Editing an antibody Fv against an HTH crp-type domain-containing protein

The target was an HTH crp-type domain-containing protein from unclassified Chloroflexota.

Target sequence: MVLAVIRRLGERVLYNIGLVEDLSLRNVEARLTRTLLRHAERCGKRLFVPRRPWTTFDELAVRLGTVRDVLSRALLALEEEGLLRVERRAIIILDPAGLAARGDSPPAR

Starting Fv, numbered sequentially along each chain: VH: EVQLVESGAEVKKPGASVKVSCKASGYFVRYLAFTWVRQAPGQGLEWMGWISELRREINYAQRLQGRVTMTTDTSTSTAYMELRSLRSDDTAVYYCARLHIQRRPKFHLWIDPWGQGTLVTVSS VL: DIQMTQSPSSLSASVGDRVTITCRASQSISSYLNWYQQKPGKAPKLLISAASTLQSGVPSRFSGSGSGTDFTLTISSLQPDDFATYYCQQGYSKRLTFGQGTKLEIK

Here is the predicted structure of the unmutated complex.
Amino acid sequence: MVLAVIRRLGERVLYNIGLVEDLSLRNVEARLTRTLLRHAERCGKRLFVPRRPWTTFDELAVRLGTVRDVLSRALLALEEEGLLRVERRAIIILDPAGLAARGDSPPAR
Amino acid sequence: EVQLVESGAEVKKPGASVKVSCKASGYFVRYLAFTWVRQAPGQGLEWMGWISELRREINYAQRLQGRVTMTTDTSTSTAYMELRSLRSDDTAVYYCARLHIQRRPKFHLWIDPWGQGTLVTVSS
Amino acid sequence: DIQMTQSPSSLSASVGDRVTITCRASQSISSYLNWYQQKPGKAPKLLISAASTLQSGVPSRFSGSGSGTDFTLTISSLQPDDFATYYCQQGYSKRLTFGQGTKLEIK
Repeated sequence: MVLAVIRRLGERVLYNIGLVEDLSLRNVEARLTRTLLRHAERCGKRLFVPRRPWTTFDELAVRLGTVRDVLSRALLALEEEGLLRVERRAIIILDPAGLAARGDSPPAR
Repeated sequence: EVQLVESGAEVKKPGASVKVSCKASGYFVRYLAFTWVRQAPGQGLEWMGWISELRREINYAQRLQGRVTMTTDTSTSTAYMELRSLRSDDTAVYYCARLHIQRRPKFHLWIDPWGQGTLVTVSS
Repeated sequence: DIQMTQSPSSLSASVGDRVTITCRASQSISSYLNWYQQKPGKAPKLLISAASTLQSGVPSRFSGSGSGTDFTLTISSLQPDDFATYYCQQGYSKRLTFGQGTKLEIK
């Protein structure tokens, strides 16, 4: 019966979509962390990346070779890891060493 | 700067279902984690569950397991909570709220901001 | 699930009073205890996260302390805007729980 094959194929597609999204996110995270550290500035005890190097996150996405959706996921994932905090005028770097470690991880082959 | 706006008040009969929506607006709202908390009249806060599309993870309160379904639509930044087989003691204000998940240095969950709440009245 | 017990359930106090509200967890939750304020007809508002971290815009008269199982919220000099119900919530477990609440009324 074709129905069992169709159901199994549907399950496989959903699984593979999840894998592609995960790999893309990790690649963007690595590029994002390197870019953030390259542009980081210090004012007093705060280490941060001002929004001045780009005017929108669409521009940041283009610079990173990605789209805004994947960039948004990457930023939220890094924020959930306690590495940074996204604010209106800047990205605050909370754990520079941890962020650097994420940037040194090579993309999956 | 994140704002959460819930759907309007609902009146339901026992045995029916209700589905409350919660639209997030602001910067970087597409993959936020959401939690639902309800409050019966004159009572305390009861956590119902949370959903994270980023983590592909859902957790429900044990009392509500089997009756509640939480989903998200990431394209519209909208969370949904459906409660089935309604009873009169399900009459409550239903809050959606953003769940913060911090994994480092250790796992920690907190809730901020909150939606305005949706009154669901279950009466014969 | 981790049970959270608040004390007292209600109290009356005057403007200028020092108020202390306690929250006890049924097991150790490290420092992962949050405090919320709720006024009638309004959504709760986060005051303190991780036992002692004051949220932006929250007056400095609010403070939190504790770890393990015993936590306190302190208001050093009560103001008229502080009359509300206060809830603790543990964020240690993936299944969150709230205390039953403490209603703070004007005397």

All structures and changes in binding described here were predicted by computation, not measured.

The first variant carried VH L32W, at a CDR-H1 leucine that only grazed target L76. All told, it was predicted to bind far more weakly than the starting design, which remained the incumbent. No reliable pose emerged, so it could only be inferred that the large indole had too little room beside the target helix.

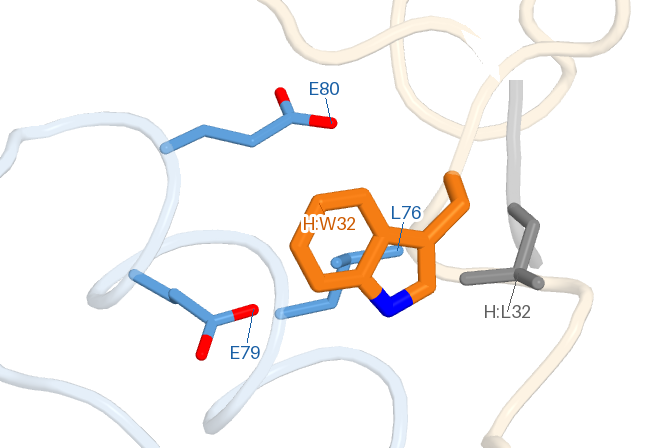
VH L32W overlaid on the earlier pose near target L76, E79 and E80, with the old side chain gray, the new one orange and target residues blue. Each close-up shows one of several predicted models, with close polar atoms joined by dashes; the text counts only contacts that most of the models share.

Next came VH I101W and R103K in CDR-H3. The isoleucine had brushed target E80, and the arginine had shared a backbone-to-backbone hydrogen bond with it. Incorporating both was predicted to reduce affinity. The complex could not be placed confidently. Lysine can make the same backbone bond, which cast suspicion on the bulky tryptophan, but neither edit was tested alone.

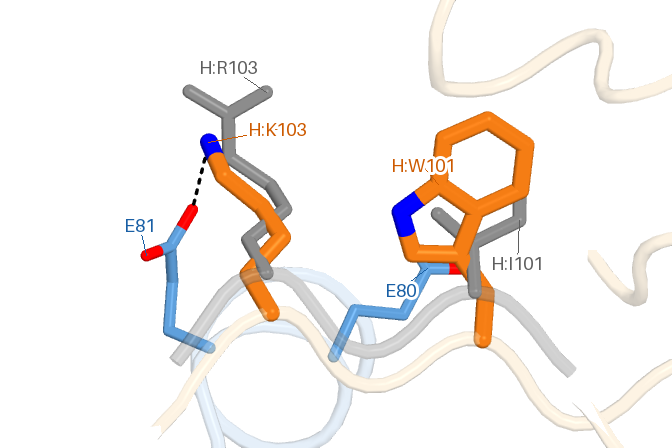
VH R103K and I101W beside target E80 and E81.

VH R56G removed a CDR-H2 side chain that had lightly touched target E21. The edit left the Fv a stronger predicted binder, and this variant became the incumbent. The glycine made no lasting contact with the target, so the contacts did not explain the gain.

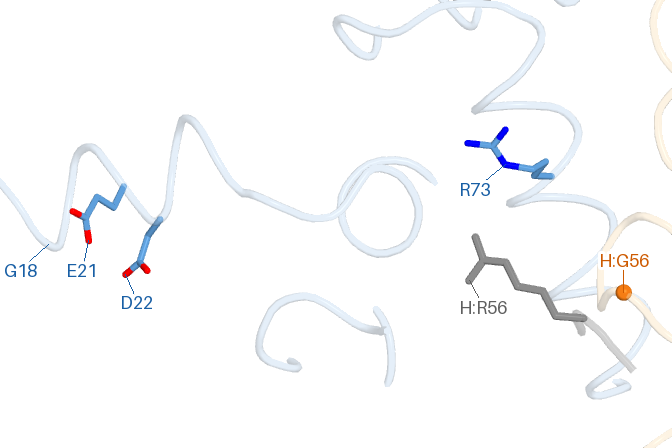
VH R56G with target G18, E21, D22 and R73.

VH Y31W was paired with VH I101N. The CDR-H1 tyrosine had packed against and hydrogen-bonded to target D69 and R73, while the isoleucine had just reached target E80. All told, the variant bound more weakly in the prediction. The tryptophan kept only the bond to D69 and the packing on R73, and the asparagine stayed marginal. VH R30 gained packing on target D69, but VH F28 lost target L76 and VH R103 lost a salt bridge to target E80. The larger ring may have displaced its neighbours, though either edit could have contributed.

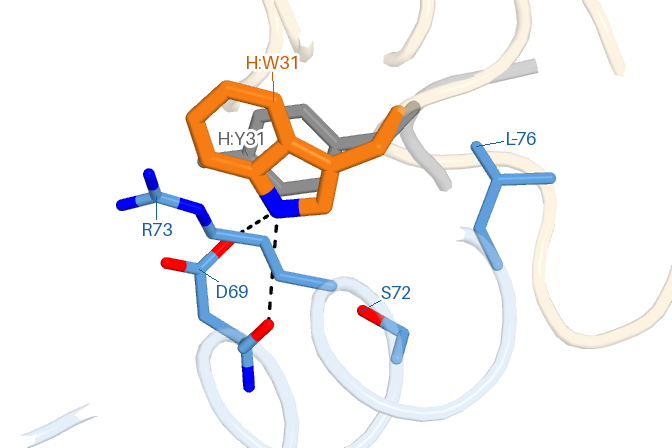
VH Y31W with target D69, S72, R73 and L76.

Another variant combined VH Y27F and L54V. The CDR-H1 tyrosine had rested on target R51, V86, E87 and R88, and the CDR-H2 leucine on target R73 and L76. Incorporating the pair was expected to reduce affinity sharply. With no trustworthy pose, the missing hydroxyl and the shorter aliphatic side chain both remained possible causes.

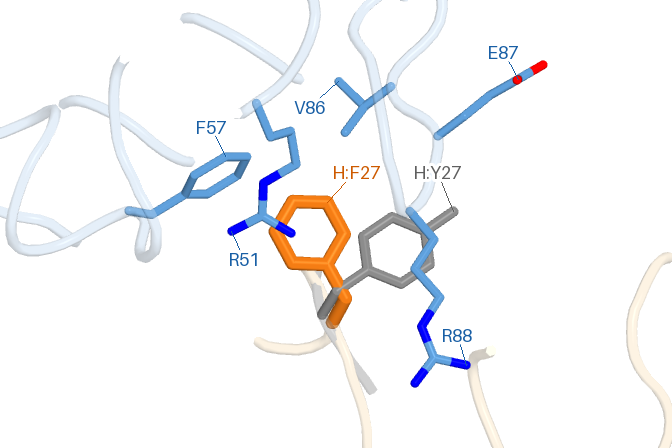
VH Y27F with target R51, F57, V86, E87 and R88.

VH L54I changed only the leucine lying against target R73 and L76. It left the Fv a far weaker predicted binder, without a dependable pose. Isoleucine matches leucine in size and is similarly hydrophobic, but branches nearer the backbone, so this patch of helix probably required leucine's particular shape.

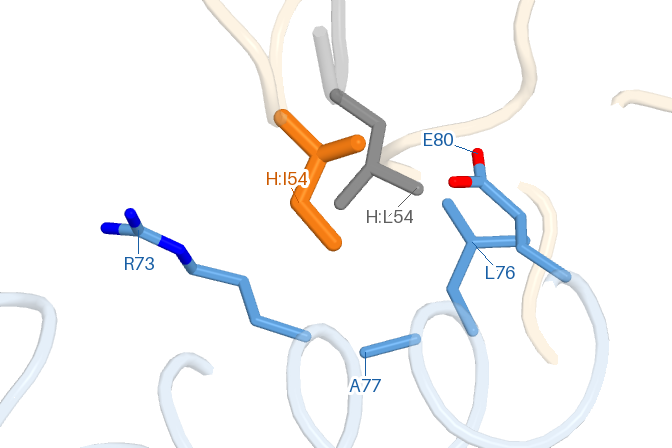
VH L54I with target R73, L76, A77 and E80.

VH L54F and R55G altered the same leucine along with the neighbouring arginine, which had formed salt bridges to target E80 and E81. All told, the variant was computed to bind far more weakly. No convincing complex was found. A rigid ring may have fitted poorly against the helix, and glycine offered the two glutamates no countercharge, but the effects could not be separated.

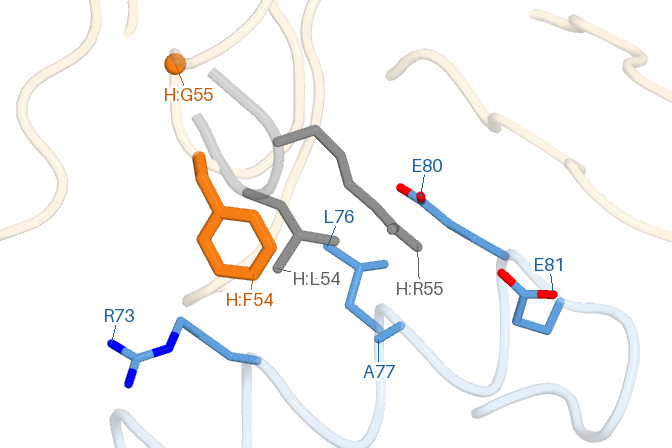
VH L54F and R55G overlaid on the earlier pose near target R73, L76, A77, E80 and E81.

VH R30A and Y31G shortened two adjacent CDR-H1 residues. The arginine had formed a salt bridge to target D69, and the tyrosine had hydrogen-bonded to and packed against target D69 and R73. Incorporating both was predicted to boost affinity, and they joined VH R56G in the incumbent.

VH A30 now lay against target D69 and R73, with its backbone hydrogen-bonded to target S72, while VH G31 skimmed target R73 and L76. VH L32 gained packing on target L76, and VH E53 gained a salt bridge to target R73. VH Y27 and F28 gave up target V86 and L76, respectively. Together, the smaller residues seemed to let the loop's main chain settle closer to the helix.

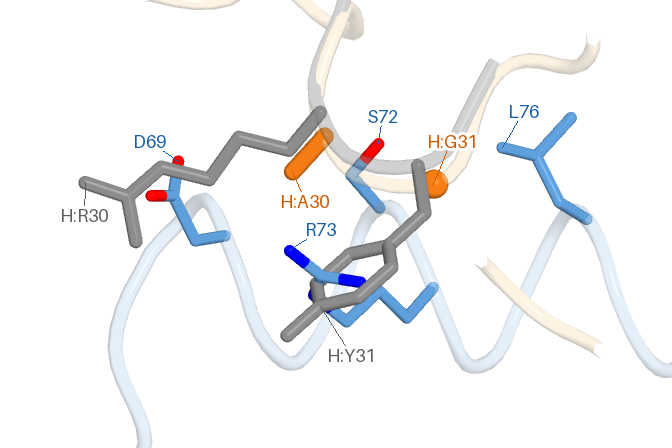
VH R30A and Y31G, with the earlier binder overlaid on the new pose, near target D69, S72, R73 and L76.

VH Y27H was tried with VH R98M. In this incumbent the tyrosine lay against target F57, D58 and R68 and made hydrogen bonds to D58, including its backbone. The CDR-H3 arginine only grazed target L76 and E79. The edits left the Fv a weaker binder in the model. The histidine kept just a faint contact with target F57, and the methionine had no stable partner. Losing the tyrosine's reach was a plausible cause, although removing a positive charge near target E79 may also have mattered.

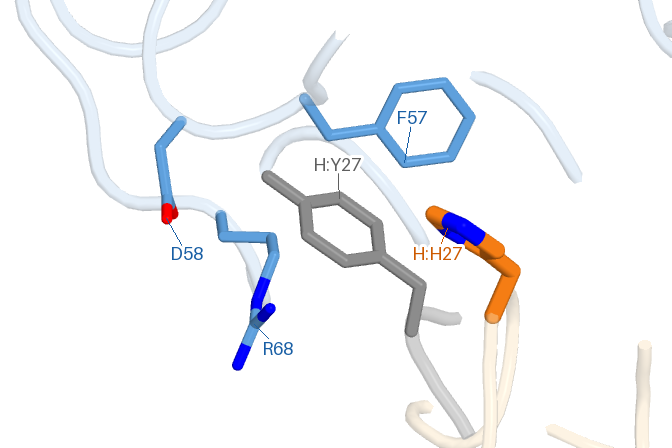
VH Y27H with target F57, D58 and R68.

VH R104Y replaced a CDR-H3 arginine that had both packed against target E81 and formed a salt bridge with it. All told, predicted binding was about the same, and the incumbent stayed. The tyrosine preserved the packing without the charge, suggesting that this salt bridge added little.

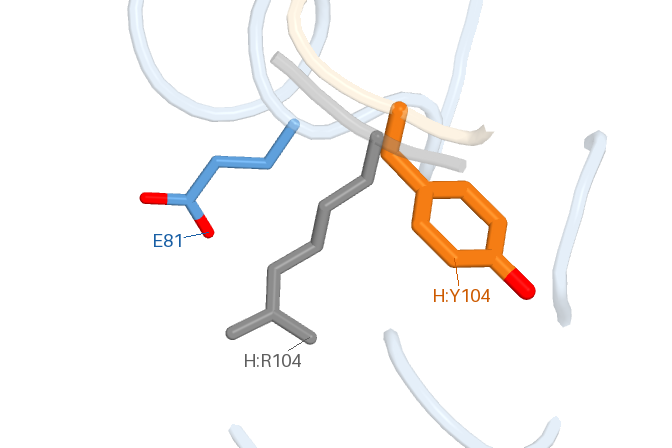
VH R104Y beside target E81.

VH R103V changed the preceding arginine, which had leaned on target E80 and bonded to it backbone to backbone. Incorporating valine was not expected to alter affinity appreciably, and it was not kept. The packing disappeared but the hydrogen bond survived, so the main chain appeared to matter more here than the side chain.

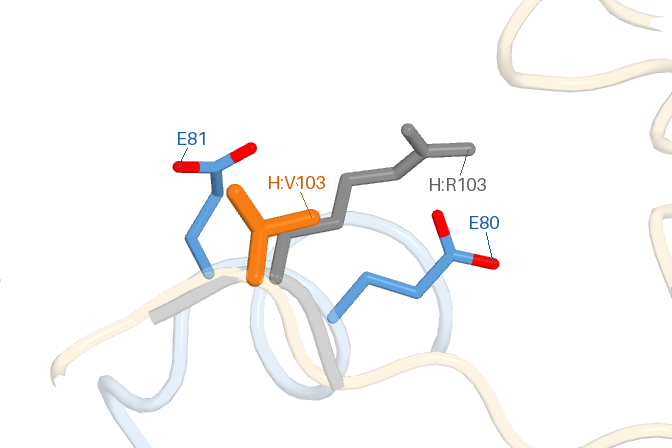
VH R103V beside target E80 and E81.

VH F28I and E53N were made together. The CDR-H1 phenylalanine had contacted target F57, R68, L71, S72 and L75, and the CDR-H2 glutamate had formed a salt bridge to target R73. The pair left the Fv a stronger predicted binder and was carried into the incumbent. The isoleucine packed against target F57, S72 and L76, the asparagine had no steady partner, and the backbone of VH V29 gained a hydrogen bond to target S72. A more compact hydrophobic residue may have helped seat the loop, but neither edit could be credited alone.

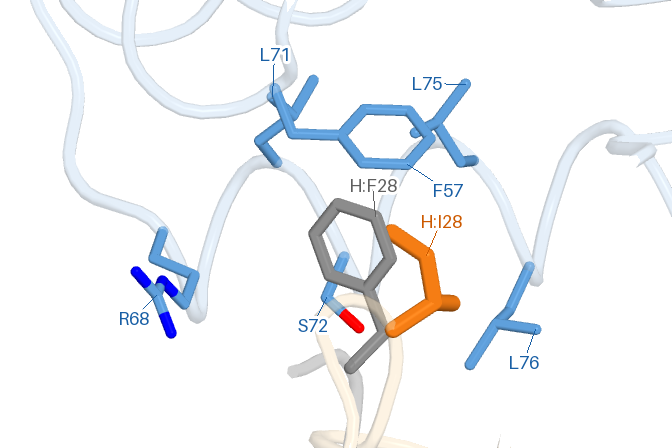
VH F28I with target F57, R68, L71, S72, L75 and L76.

VH R55K was combined with VL Y32A. The arginine had bridged target E80 and E81, whereas the CDR-L1 tyrosine had made no persistent contact. All told, the variant was modelled to bind much like the incumbent, which was retained. The lysine scarcely reached the glutamates, and the alanine found no partner. VH Q102 gained a hydrogen bond to target R85 while VH R103 lost its packing on target E80, apparently with little net effect.

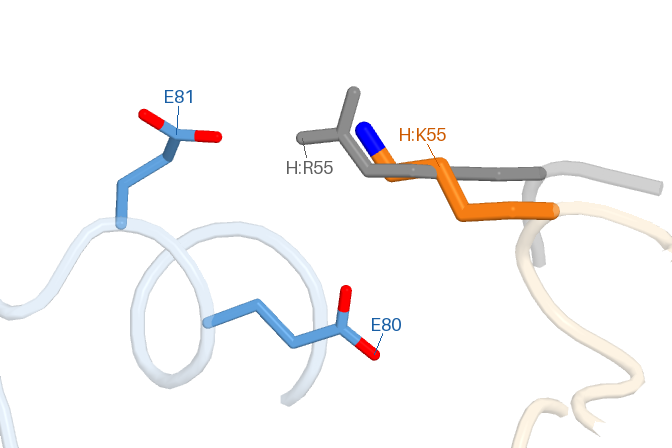
VH R55K, from the variant also carrying VL Y32A, beside target E80 and E81.

VH R55K was then made alone, again replacing the arginine paired with target E80 and E81. Incorporating it left predicted affinity essentially unaltered, and it was not adopted. The lysine again only brushed both glutamates, and VH R103 again lost its packing on target E80. These salt bridges therefore seemed dispensable, at least while a positive charge stayed nearby.

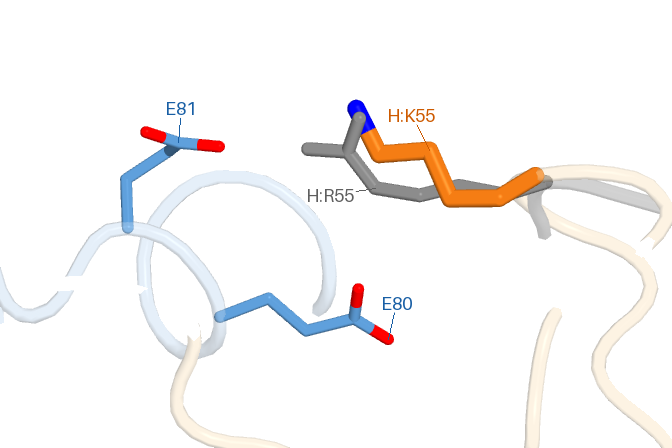
VH R55K beside target E80 and E81.

VH A30T enlarged the alanine that had rested on target D69 and bonded through its backbone to target S72. The edit left the Fv about an equally good binder by prediction, and the incumbent stood. The threonine kept both contacts, adding a hydrogen bond to target D69 and packing on target R73. The new bond may only have repaid the cost of taking water away from the polar groups.

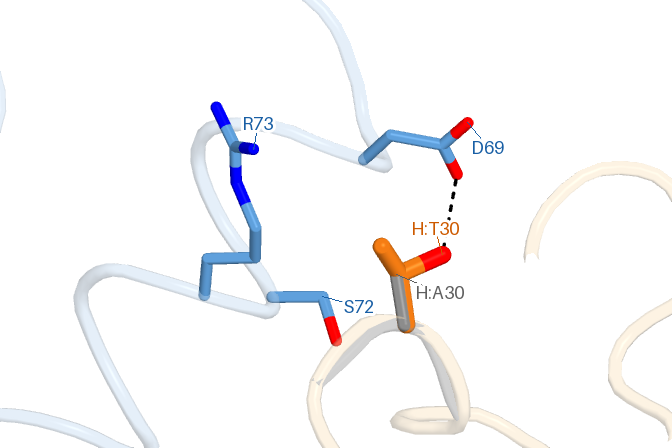
VH A30T with target D69, S72 and R73.

VH R55K was also paired with VH G56R, which restored the starting residue. VH R55 had formed salt bridges to target E80 and E81, and the glycine had no regular contact. All told, the variant was predicted to bind about as well as the incumbent and did not replace it. The lysine grazed only target E80, the restored arginine made no lasting contact, and VH R103 lost its packing on target E80. The earlier benefit of glycine at VH 56 thus appeared to depend on the surrounding sequence.

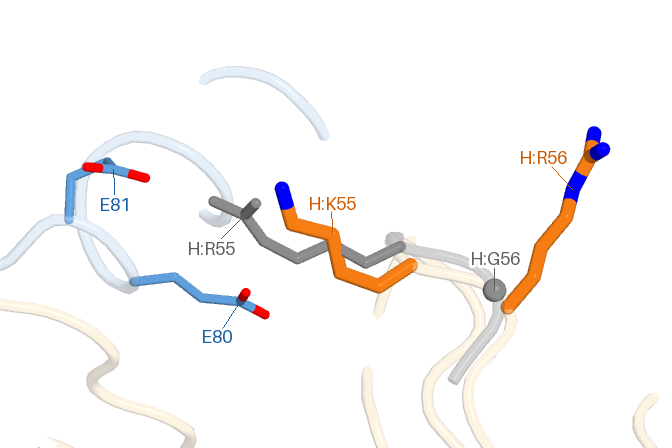
VH R55K and G56R near target E80 and E81.

The best design overall carried VH F28I, R30A, Y31G, E53N and R56G, with VL unchanged. It was predicted to bind far more strongly than the starting Fv, with moderate confidence in its modelled interface.

Final sequence: VH: EVQLVESGAEVKKPGASVKVSCKASGYIVAGLAFTWVRQAPGQGLEWMGWISNLRGEINYAQRLQGRVTMTTDTSTSTAYMELRSLRSDDTAVYYCARLHIQRRPKFHLWIDPWGQGTLVTVSS VL: DIQMTQSPSSLSASVGDRVTITCRASQSISSYLNWYQQKPGKAPKLLISAASTLQSGVPSRFSGSGSGTDFTLTISSLQPDDFATYYCQQGYSKRLTFGQGTKLEIK

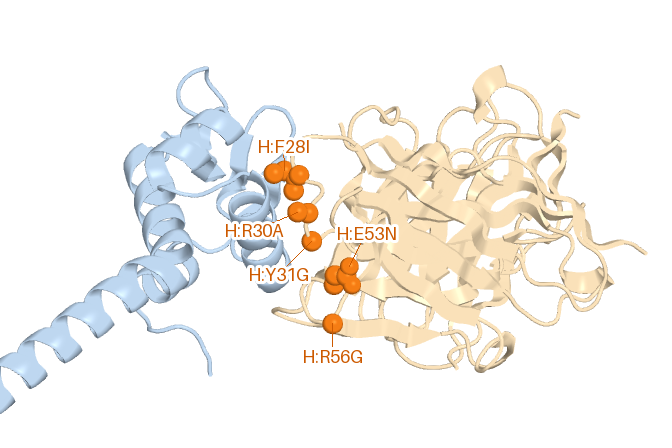
The final complex, with the target pale blue, the binder pale orange and side chains differing from the start shown as orange spheres.

The predictions favored a VH-led interface with CDR-H1 close against the helical surface from target R68 to E81. That meant small residues at VH 30 and 31 (alanine or threonine, then glycine), with the backbones of VH 29 and 30 bonded to target S72. Around them, the preferred design placed tyrosine at VH 27 against target F57 and R68, a compact hydrophobic residue at VH 28, and leucines at VH 32 and 54 against target L76. Arginines at VH 55, 98, 103 and 104 faced the acidic run of target E79, E80 and E81, although lysine at VH 55, valine at VH 103 and tyrosine at VH 104 were each tolerated.

The predictions argued most directly against tryptophan at VH 32 and against replacing VH L54, even with its isomer. On the weaker evidence of paired edits, they also disfavored replacing VH Y27 or putting tryptophan at VH 31 or 101. Overall, they favored close shape fit and backbone hydrogen bonds over any single salt bridge.